Sequential changes to an antibody Fv against a DUF268 domain-containing protein from Helicobacter

The target was a DUF268 domain-containing protein from Helicobacter, and the sequence used may be one domain of it. The binder was an antibody Fv, a heavy-chain and a light-chain variable domain. Every structure and every judgement about binding described here was computed from predicted models; nothing was measured. Residues are numbered sequentially along each chain.

Target sequence: MEHFGLGRYGDPIEPDAWEKALKSFQRVLKSKGRLFFSVPVASEDRLCFNAHRIYKPQSIIDVLDEMQIIEMGYIPDTLDVVECMKWENESLQINQNAIASLPAPHKRSYCTGLFAFEKK

Starting design: VH: QVQLVQSGAEVKKPGASVKVSCKASGYFFVFFDVHWVRQAPGQGLEWMGTIRTFDGNTNYAQKFQGRVSMTRDTSTSTVYMELSSLRYEDTAVYYCARANGRPVDPGGMRYHQILVYWGQGTLVTVSS VL: QSVLTQPASVSGSPGQSITISCTGTSSNIGAYDFVSWYQQHPGKAPKLMIYEVSKRPSGVSSRFSGSKSGNTASLTISGLQAEDEADYYCFSDLGNYSGVFGGGTKLTVL

This is the structural model for those sequences.
Amino acid sequence: MEHFGLGRYGDPIEPDAWEKALKSFQRVLKSKGRLFFSVPVASEDRLCFNAHRIYKPQSIIDVLDEMQIIEMGYIPDTLDVVECMKWENESLQINQNAIASLPAPHKRSYCTGLFAFEKK
Amino acid sequence: QVQLVQSGAEVKKPGASVKVSCKASGYFFVFFDVHWVRQAPGQGLEWMGTIRTFDGNTNYAQKFQGRVSMTRDTSTSTVYMELSSLRYEDTAVYYCARANGRPVDPGGMRYHQILVYWGQGTLVTVSS
Amino acid sequence: QSVLTQPASVSGSPGQSITISCTGTSSNIGAYDFVSWYQQHPGKAPKLMIYEVSKRPSGVSSRFSGSKSGNTASLTISGLQAEDEADYYCFSDLGNYSGVFGGGTKLTVL
Repeated sequence: MEHFGLGRYGDPIEPDAWEKALKSFQRVLKSKGRLFFSVPVASEDRLCFNAHRIYKPQSIIDVLDEMQIIEMGYIPDTLDVVECMKWENESLQINQNAIASLPAPHKRSYCTGLFAFEKK
Repeated sequence: QVQLVQSGAEVKKPGASVKVSCKASGYFFVFFDVHWVRQAPGQGLEWMGTIRTFDGNTNYAQKFQGRVSMTRDTSTSTVYMELSSLRYEDTAVYYCARANGRPVDPGGMRYHQILVYWGQGTLVTVSS
Repeated sequence: QSVLTQPASVSGSPGQSITISCTGTSSNIGAYDFVSWYQQHPGKAPKLMIYEVSKRPSGVSSRFSGSKSGNTASLTISGLQAEDEADYYCFSDLGNYSGVFGGGTKLTVL
């Protein structure tokens, strides 16, 4: 399984199903296998009572501790992708100002996080 | 920059099939679903269906059930819409559009499909 | 075919404000904030103007605003300009990979 995507808000009912799924996918990926997915992101983690979880990006990164970040970004209300991290020239380029611009989590005000990882 | 480039115009006879392509660039293809929308001459926009680029799952408008097939090729970042058993009234411009999905309260089981980027359109003419 | 009703045409003079209505049902417009508006000039692809009832994407003038009351969504264009002359479509999705367009409204700037 060379490439794998998780996709979507609202797919699992249980609040921690995404975290368990990410760990499971990390376990089964071959070296150099890639994982692509999107989840709601904000400056802080939040569990929404009625279904979905909003993630601080670092919480996602911490779960995938056997993976190398290839690219991470988010889609704010302006709908233009904000690039936060990119693996280039054998180093991770980080735009701290972009990450710091993530708003606090709110019921109707959060960003769509886009994540690409590669198995170490 | 995000681009959706569609295949060129086609002329088909009644009863034939047409397959329109939509090649995406400038973004990670599997993160964004694609909708197909058509517009007959002098008429409004008509939603045809959606394909989830992540897994290839589709949802078609009832009017097109049984005649439409939407597929994607992740290796070429391309989606396809095939319409069969063509009739004169299928003459239209066919658009692909990339959706930004936003989850919506309550429950997180639903998300707003926002058609942010559109292809240039493909004219399909059904003529004898 | 369309479950969303728009007026066939509206008109206004430069500098005026106009409003285009989009009336659905309690099952779509009334149930969810999944309404977007698209502008289309002749021979061109549609352009997103408003999403989630009232939000503007980058590059869309603040002269465009949206609202909803009950089963009716509204697009308001203030300070009307000649380039606003176009067809306008509402789109309601149910958040389940399906959707429907309104019949469209031709805006004429006199």

In its predicted pose, the starting design covered a patch of target strands and neighboring loops. Heavy-chain Phe28, Val30 and Phe31 of CDR-H1 packed on target Phe36, with Phe31 also reaching Phe37, Ser38 and Leu114. Heavy-chain Phe32 lay against target Ile75 and Leu114, and heavy-chain Asp33 formed a salt bridge with target Arg8. In CDR-H3, heavy-chain Arg102 paired with target Asp77, Pro103 packed on target Tyr110 and hydrogen-bonded to it through its backbone, and Tyr111 packed on target Arg8. The light chain worked mainly around target Asp77 to Asp80, through Tyr51, Lys55 and Ser58. Each design below changed one or two residues of the working design, the best found up to that point.

The first design carried the heavy-chain mutation Asp33Phe in CDR-H1. It was predicted to bind about as well as the starting design, which remained the working design. Asp33 had paired with target Arg8, whereas Phe33 made no steady contact with the target. An uncharged ring cannot replace a salt bridge, but the whole pose also shifted, and the contacts do not show what offset the loss.

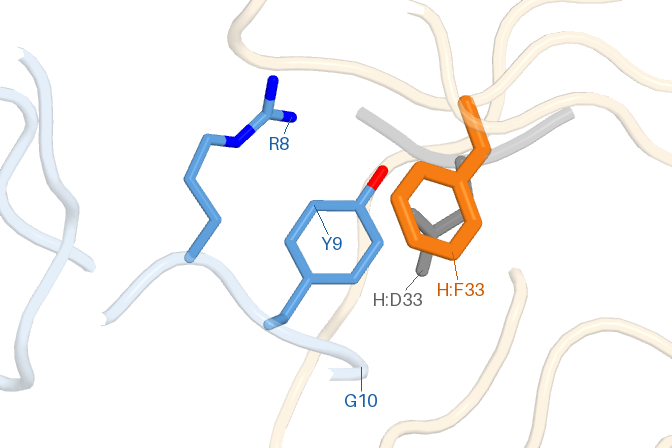
Close-up of heavy-chain Asp33Phe, with the old side chain in gray, the new one in orange and target residues Arg8, Tyr9 and Gly10 in blue. The close-ups each come from a single predicted structure, whose polar contacts are dashed; the text counts only contacts that most of the models share.

The next design combined two heavy-chain mutations, Phe32Leu in CDR-H1 and Pro106Glu in CDR-H3. The predicted effect was neutral, and the working design was unchanged. Phe32 had packed on target Ile75 and Leu114, and Pro106 on target Asn50; neither replacement kept a steady contact. The pose shifted, however, and heavy-chain Tyr27 and Phe28 picked up target Glu83, Lys86 and Met72. These new contacts may have compensated for the lost ones, though the pair cannot be separated.

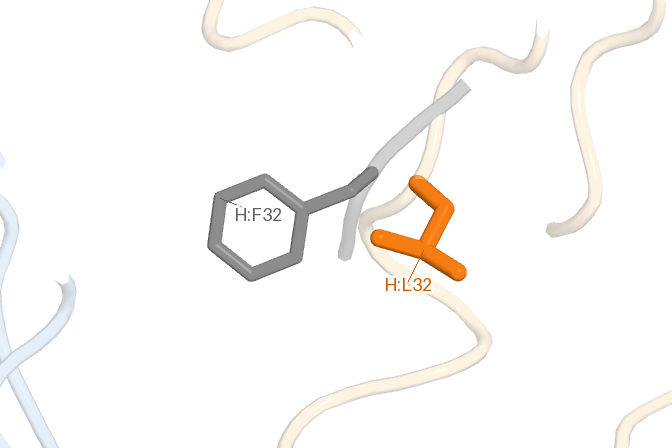
Close-up of heavy-chain Phe32Leu, with the old binder laid onto the new pose; no target residue is close enough to be drawn.

Heavy-chain Tyr111Trp, in CDR-H3, was then tested against the starting design. It was a better predicted binder and became the working design. Both the old tyrosine and the new tryptophan packed on target Arg8, and the contact between heavy-chain Phe31 and target Ser38 was lost. The listed contacts therefore do not account for the gain; the larger aromatic surface of tryptophan may have helped.

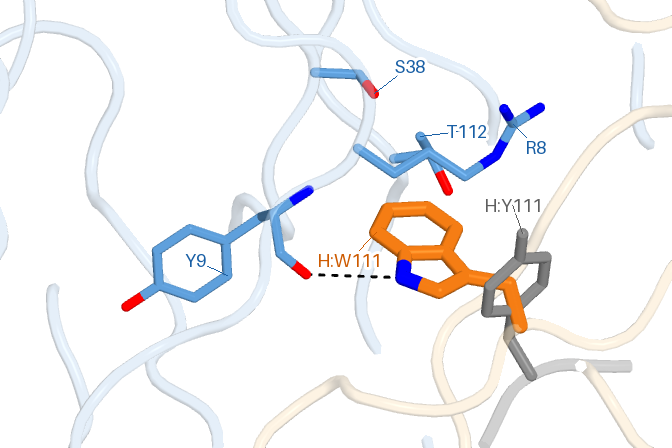
Close-up of heavy-chain Tyr111Trp, with target residues Arg8, Ser38, Tyr9 and Thr112.

With Trp111 in place, the heavy-chain mutation Phe28Trp was made in CDR-H1. No real change in predicted binding followed, and the working design stood. Phe28 had packed on target Glu71; Trp28 packed on Phe36, Ile70 and Glu71 and added a hydrogen bond to Glu71. The contacts do not explain why this apparent gain brought no predicted benefit.

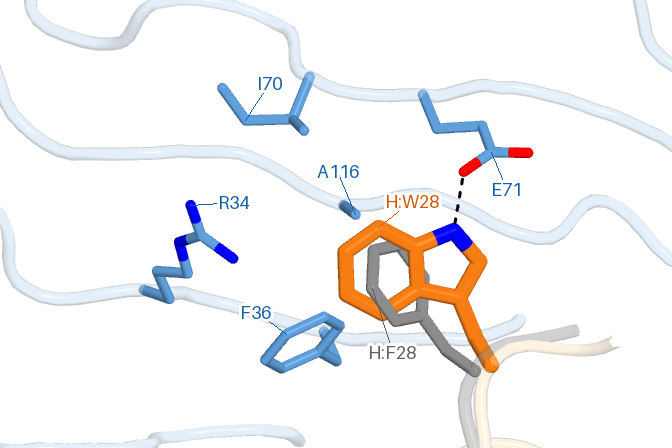
Close-up of heavy-chain Phe28Trp, with target residues Arg34, Phe36, Ile70, Glu71 and Ala116.

Two heavy-chain mutations came together in the following design: Phe28Ile in CDR-H1 and Gly107Ser in CDR-H3. It ranked level with the working design, which was kept. Ile28 packed on target Phe36 and Glu71, so a greasy contact survived without the ring. Gly107 had shared a backbone-to-backbone hydrogen bond with target Asn50, while Ser107 only grazed Tyr9 and Gly10. Heavy-chain Arg102 also lost its side-chain hydrogen bond to the backbone of target Tyr110. The losses were evidently tolerated in the prediction, but the pair does not show how each mutation contributed.

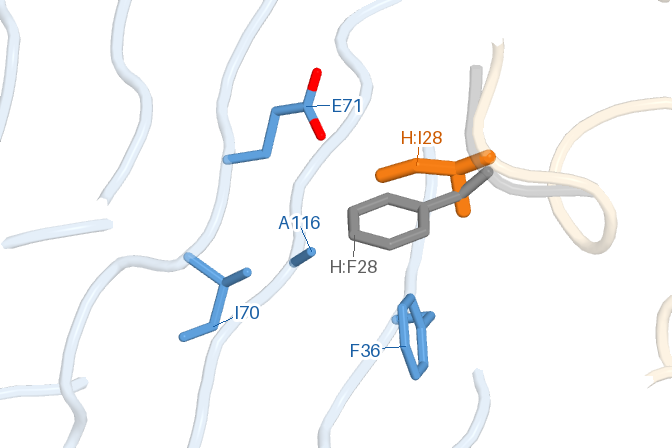
Close-up of heavy-chain Phe28Ile, from the design that also carried Gly107Ser, with target residues Phe36, Ile70, Glu71 and Ala116.

On the light chain, Lys55Arg was introduced in CDR-L2. Predicted binding was essentially unaltered, and Lys55 was retained in the working design. Both side chains made a salt bridge with target Asp77, so the preserved positive charge probably explains the similarity. The backbone bond between heavy-chain Gly107 and target Asn50 disappeared, again without a visible penalty.

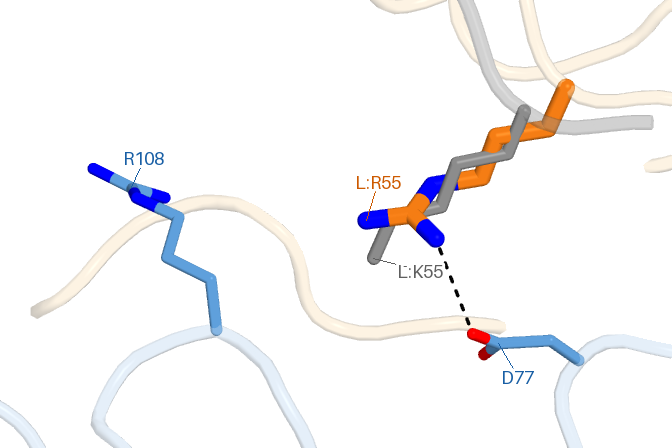
Close-up of light-chain Lys55Arg, with target residues Asp77 and Arg108.

The heavy-chain CDR-H3 mutations Arg102Lys and Gly107Val were tested as a pair. This design was neither better nor poorer as a predicted binder, and the working design did not change. Arg102 had bridged to target Asp77, hydrogen-bonded to the backbone of Tyr110 and packed on Tyr110. Lys102 kept the salt bridge and the packing but not the hydrogen bond, and Val107 had no steady contact. Retention of the positive charge may have mattered most, although two mutations were present.

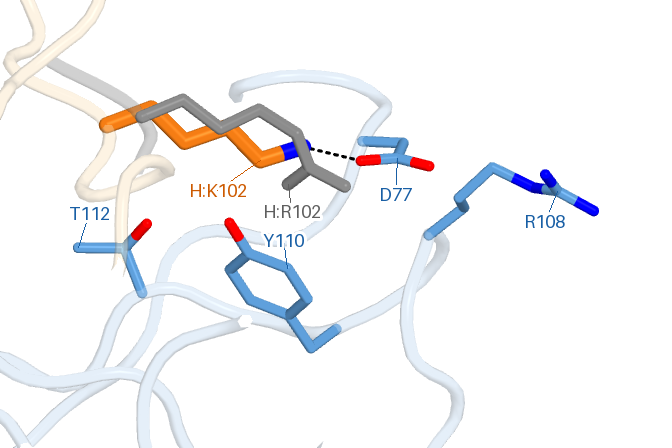
Close-up of heavy-chain Arg102Lys, from the design that also carried Gly107Val, with target residues Asp77, Arg108, Tyr110 and Thr112.

Heavy-chain Phe31Ser placed a small polar residue in CDR-H1. It was a poorer predicted binder, and Phe31 stayed. The phenylalanine had packed on target Phe36, Leu114 and Phe115; the serine made only marginal contact with Phe36. Serine is probably too small and too polar to fill this hydrophobic site.

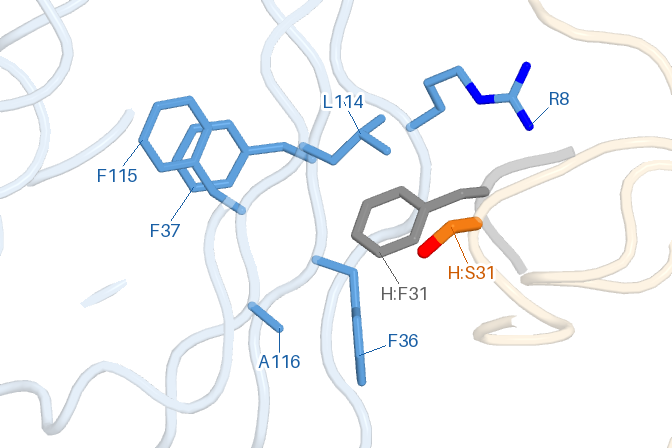
Close-up of heavy-chain Phe31Ser, with target residues Arg8, Phe36, Phe37, Leu114, Phe115 and Ala116.

Pro103Thr and Ile114Glu, both in heavy-chain CDR-H3, made up the next design. The predicted effect was strongly negative, and the working design was kept. Pro103 had packed on target Pro40 and Tyr110 and hydrogen-bonded to Tyr110 through its backbone, while Ile114 had lightly touched target Leu79. The variant could not be placed reliably on the target, so its own contacts are unknown. A charged glutamate near a leucine is a plausible problem, but either mutation, or both, could have been responsible.

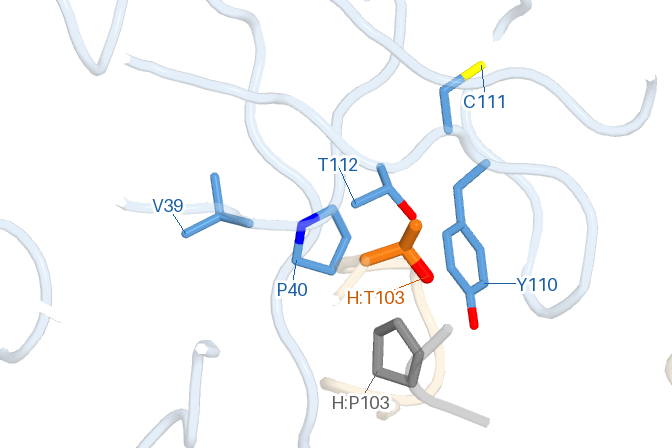
Close-up of heavy-chain Pro103Thr, with the variant laid onto the earlier design's pose and target residues Val39, Pro40, Tyr110, Cys111 and Thr112.

Heavy-chain Arg102Glu reversed the charge at a CDR-H3 position seen before. It was a far poorer predicted binder, and Arg102 remained. The arginine had paired with target Asp77 and had both packed on Tyr110 and bonded to its backbone. No dependable pose was obtained for the glutamate variant. Repulsion between two acids, Glu102 and target Asp77, is the likely reason, in keeping with the milder result for the paired design containing lysine here.

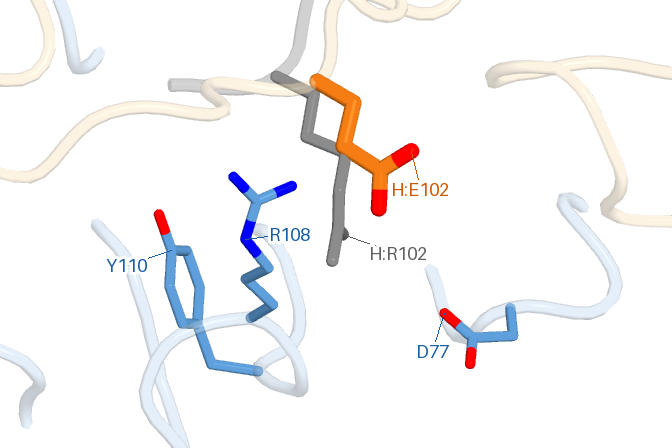
Close-up of heavy-chain Arg102Glu, with target residues Asp77, Arg108 and Tyr110.

Phe28Ile was next made alone on the heavy chain. Predicted binding was again about equal to that of the working design, which was not replaced. Phe28 had packed on target Glu71, and Ile28 packed on both Phe36 and Glu71, while heavy-chain Trp111 gained target Gly7. Position 28 seems able to use either hydrophobic side chain, with or without an aromatic ring.

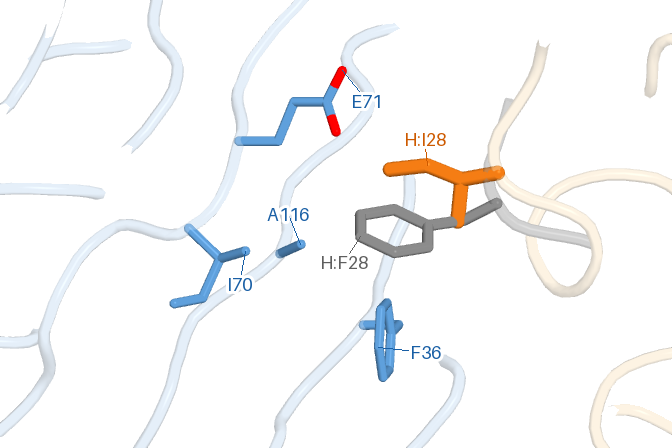
Close-up of heavy-chain Phe28Ile as a single mutation, with target residues Phe36, Ile70, Glu71 and Ala116.

One design changed both chains, with Gly107Leu in heavy-chain CDR-H3 and Tyr51Arg in the light-chain framework. It was a far poorer predicted binder and was not carried forward. Gly107 had shared its backbone bond with target Asn50; Tyr51 had packed on target Asp77 and Leu79 and hydrogen-bonded to the backbone of Asp77. The variant had no trustworthy pose. Losing the tyrosine ring from Leu79 may have hurt, but the result cannot be assigned to one chain.

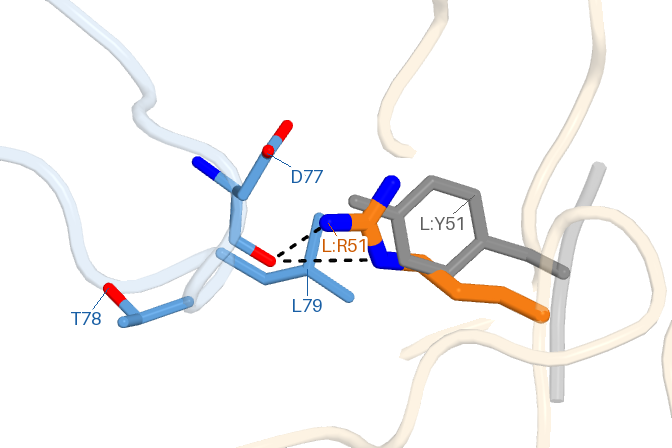
Close-up of light-chain Tyr51Arg, from the design that also carried heavy-chain Gly107Leu, with target residues Asp77, Thr78 and Leu79.

Heavy-chain Asp105Ile replaced an acid in CDR-H3 with a hydrophobic residue. The predicted effect was positive, and this became the working design, now with Trp111 and Ile105. Asp105 had made no steady contact, whereas Ile105 packed on target Cys48, His52 and Tyr110. The new nonpolar contact probably outweighed the loss of the bond between Gly107 and target Asn50.

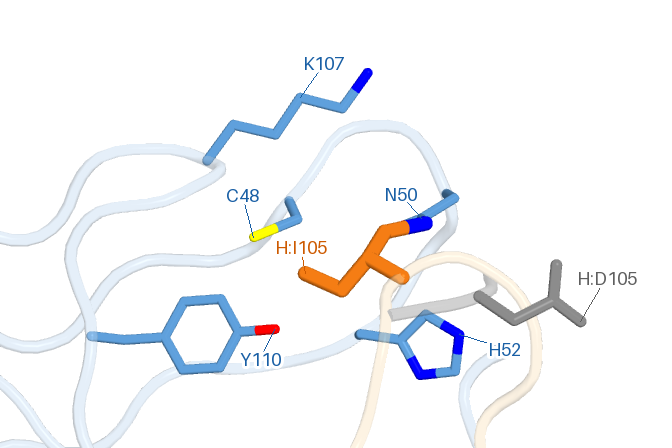
Close-up of heavy-chain Asp105Ile, with target residues Cys48, Asn50, His52, Lys107 and Tyr110.

Heavy-chain Phe32Val was then made in CDR-H1. It was a poorer predicted binder, so Phe32 was kept. Phe32 had packed on target Ile75 and Leu114, and the smaller valine held neither. Heavy-chain Tyr27 and Phe28 gained contacts with target Glu83, Met72 and Gly73, but Ile105 lost Cys48 and light-chain Lys55 lost its packing on Asp77. Valine was probably too small here; the earlier leucine also lost contact without a predicted penalty, but in a different background and beside a second mutation.

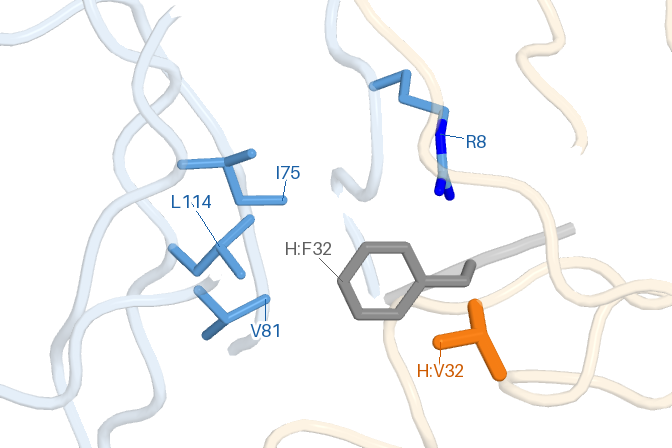
Close-up of heavy-chain Phe32Val, with target residues Arg8, Ile75, Val81 and Leu114.

Gly101Pro and Gln113Glu were introduced together in heavy-chain CDR-H3. The pair was a better predicted binder and became the working design. Gly101 had only brushed target Thr112; Pro101 packed on Arg8 and Ile75 and hydrogen-bonded to Thr112 through its backbone. Gln113 had made no steady contact, while Glu113 formed a salt bridge with Arg8. Nearby, heavy-chain Asn100 gained Ile75 and the backbone of Leu79, and Pro103 gained Thr112. Added packing and a matched charge both fit the improvement, but their shares cannot be separated.

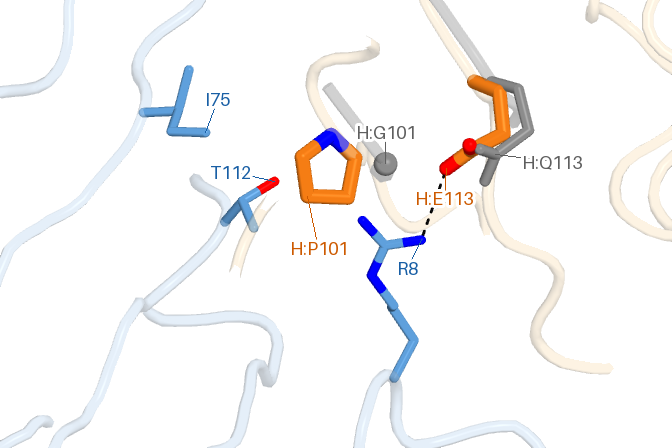
Close-up of heavy-chain Gly101Pro and Gln113Glu, with target residues Arg8, Ile75 and Thr112.

This was the best design overall, and by a large margin a better predicted binder than the starting design. It carried four heavy-chain mutations: Tyr111Trp, Asp105Ile, Gly101Pro and Gln113Glu.

Final design: VH: QVQLVQSGAEVKKPGASVKVSCKASGYFFVFFDVHWVRQAPGQGLEWMGTIRTFDGNTNYAQKFQGRVSMTRDTSTSTVYMELSSLRYEDTAVYYCARANPRPVIPGGMRWHEILVYWGQGTLVTVSS VL: QSVLTQPASVSGSPGQSITISCTGTSSNIGAYDFVSWYQQHPGKAPKLMIYEVSKRPSGVSSRFSGSKSGNTASLTISGLQAEDEADYYCFSDLGNYSGVFGGGTKLTVL

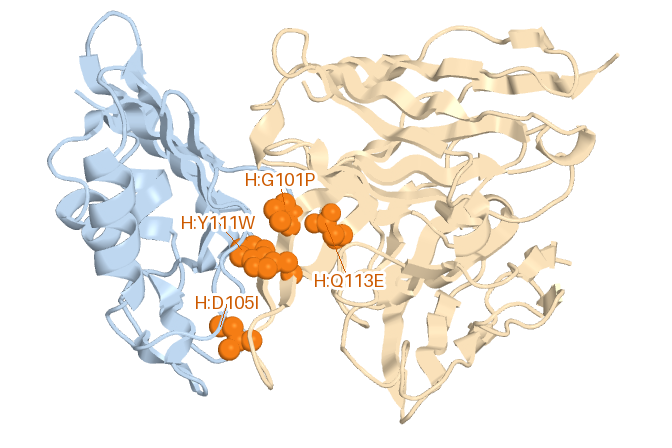
The whole final complex, with the target in pale blue, the binder in pale orange and the side chains that differ from the starting design as orange spheres.

Taken together, the predictions favor a binder that sets hydrophobic side chains against the target's strands and matches the charges at their edges. Heavy-chain position 31 favored a large aromatic residue against target Phe36, Leu114 and Phe115, and serine was a poor substitute. Position 32 favored phenylalanine over valine, with leucine unresolved. Position 28 was permissive among phenylalanine, tryptophan and isoleucine. In CDR-H3, tryptophan was favored at 111 and isoleucine at 105, where it met target Cys48, His52 and Tyr110. Position 102 needed a positive charge facing target Asp77; glutamate there is to be avoided, and lysine appeared acceptable, though it was tested only beside another mutation. Light-chain position 55 likewise accepted lysine or arginine. Target Arg8 offered a partner for an acid, as with Glu113, yet losing Asp33 carried no clear predicted cost. Proline at 101 and glutamate at 113 are supported only as a pair. Caution is also sensible about replacing Pro103 with Ile114, or Gly107 with light-chain Tyr51, since both double changes were strongly unfavorable in prediction and neither was resolved into its parts.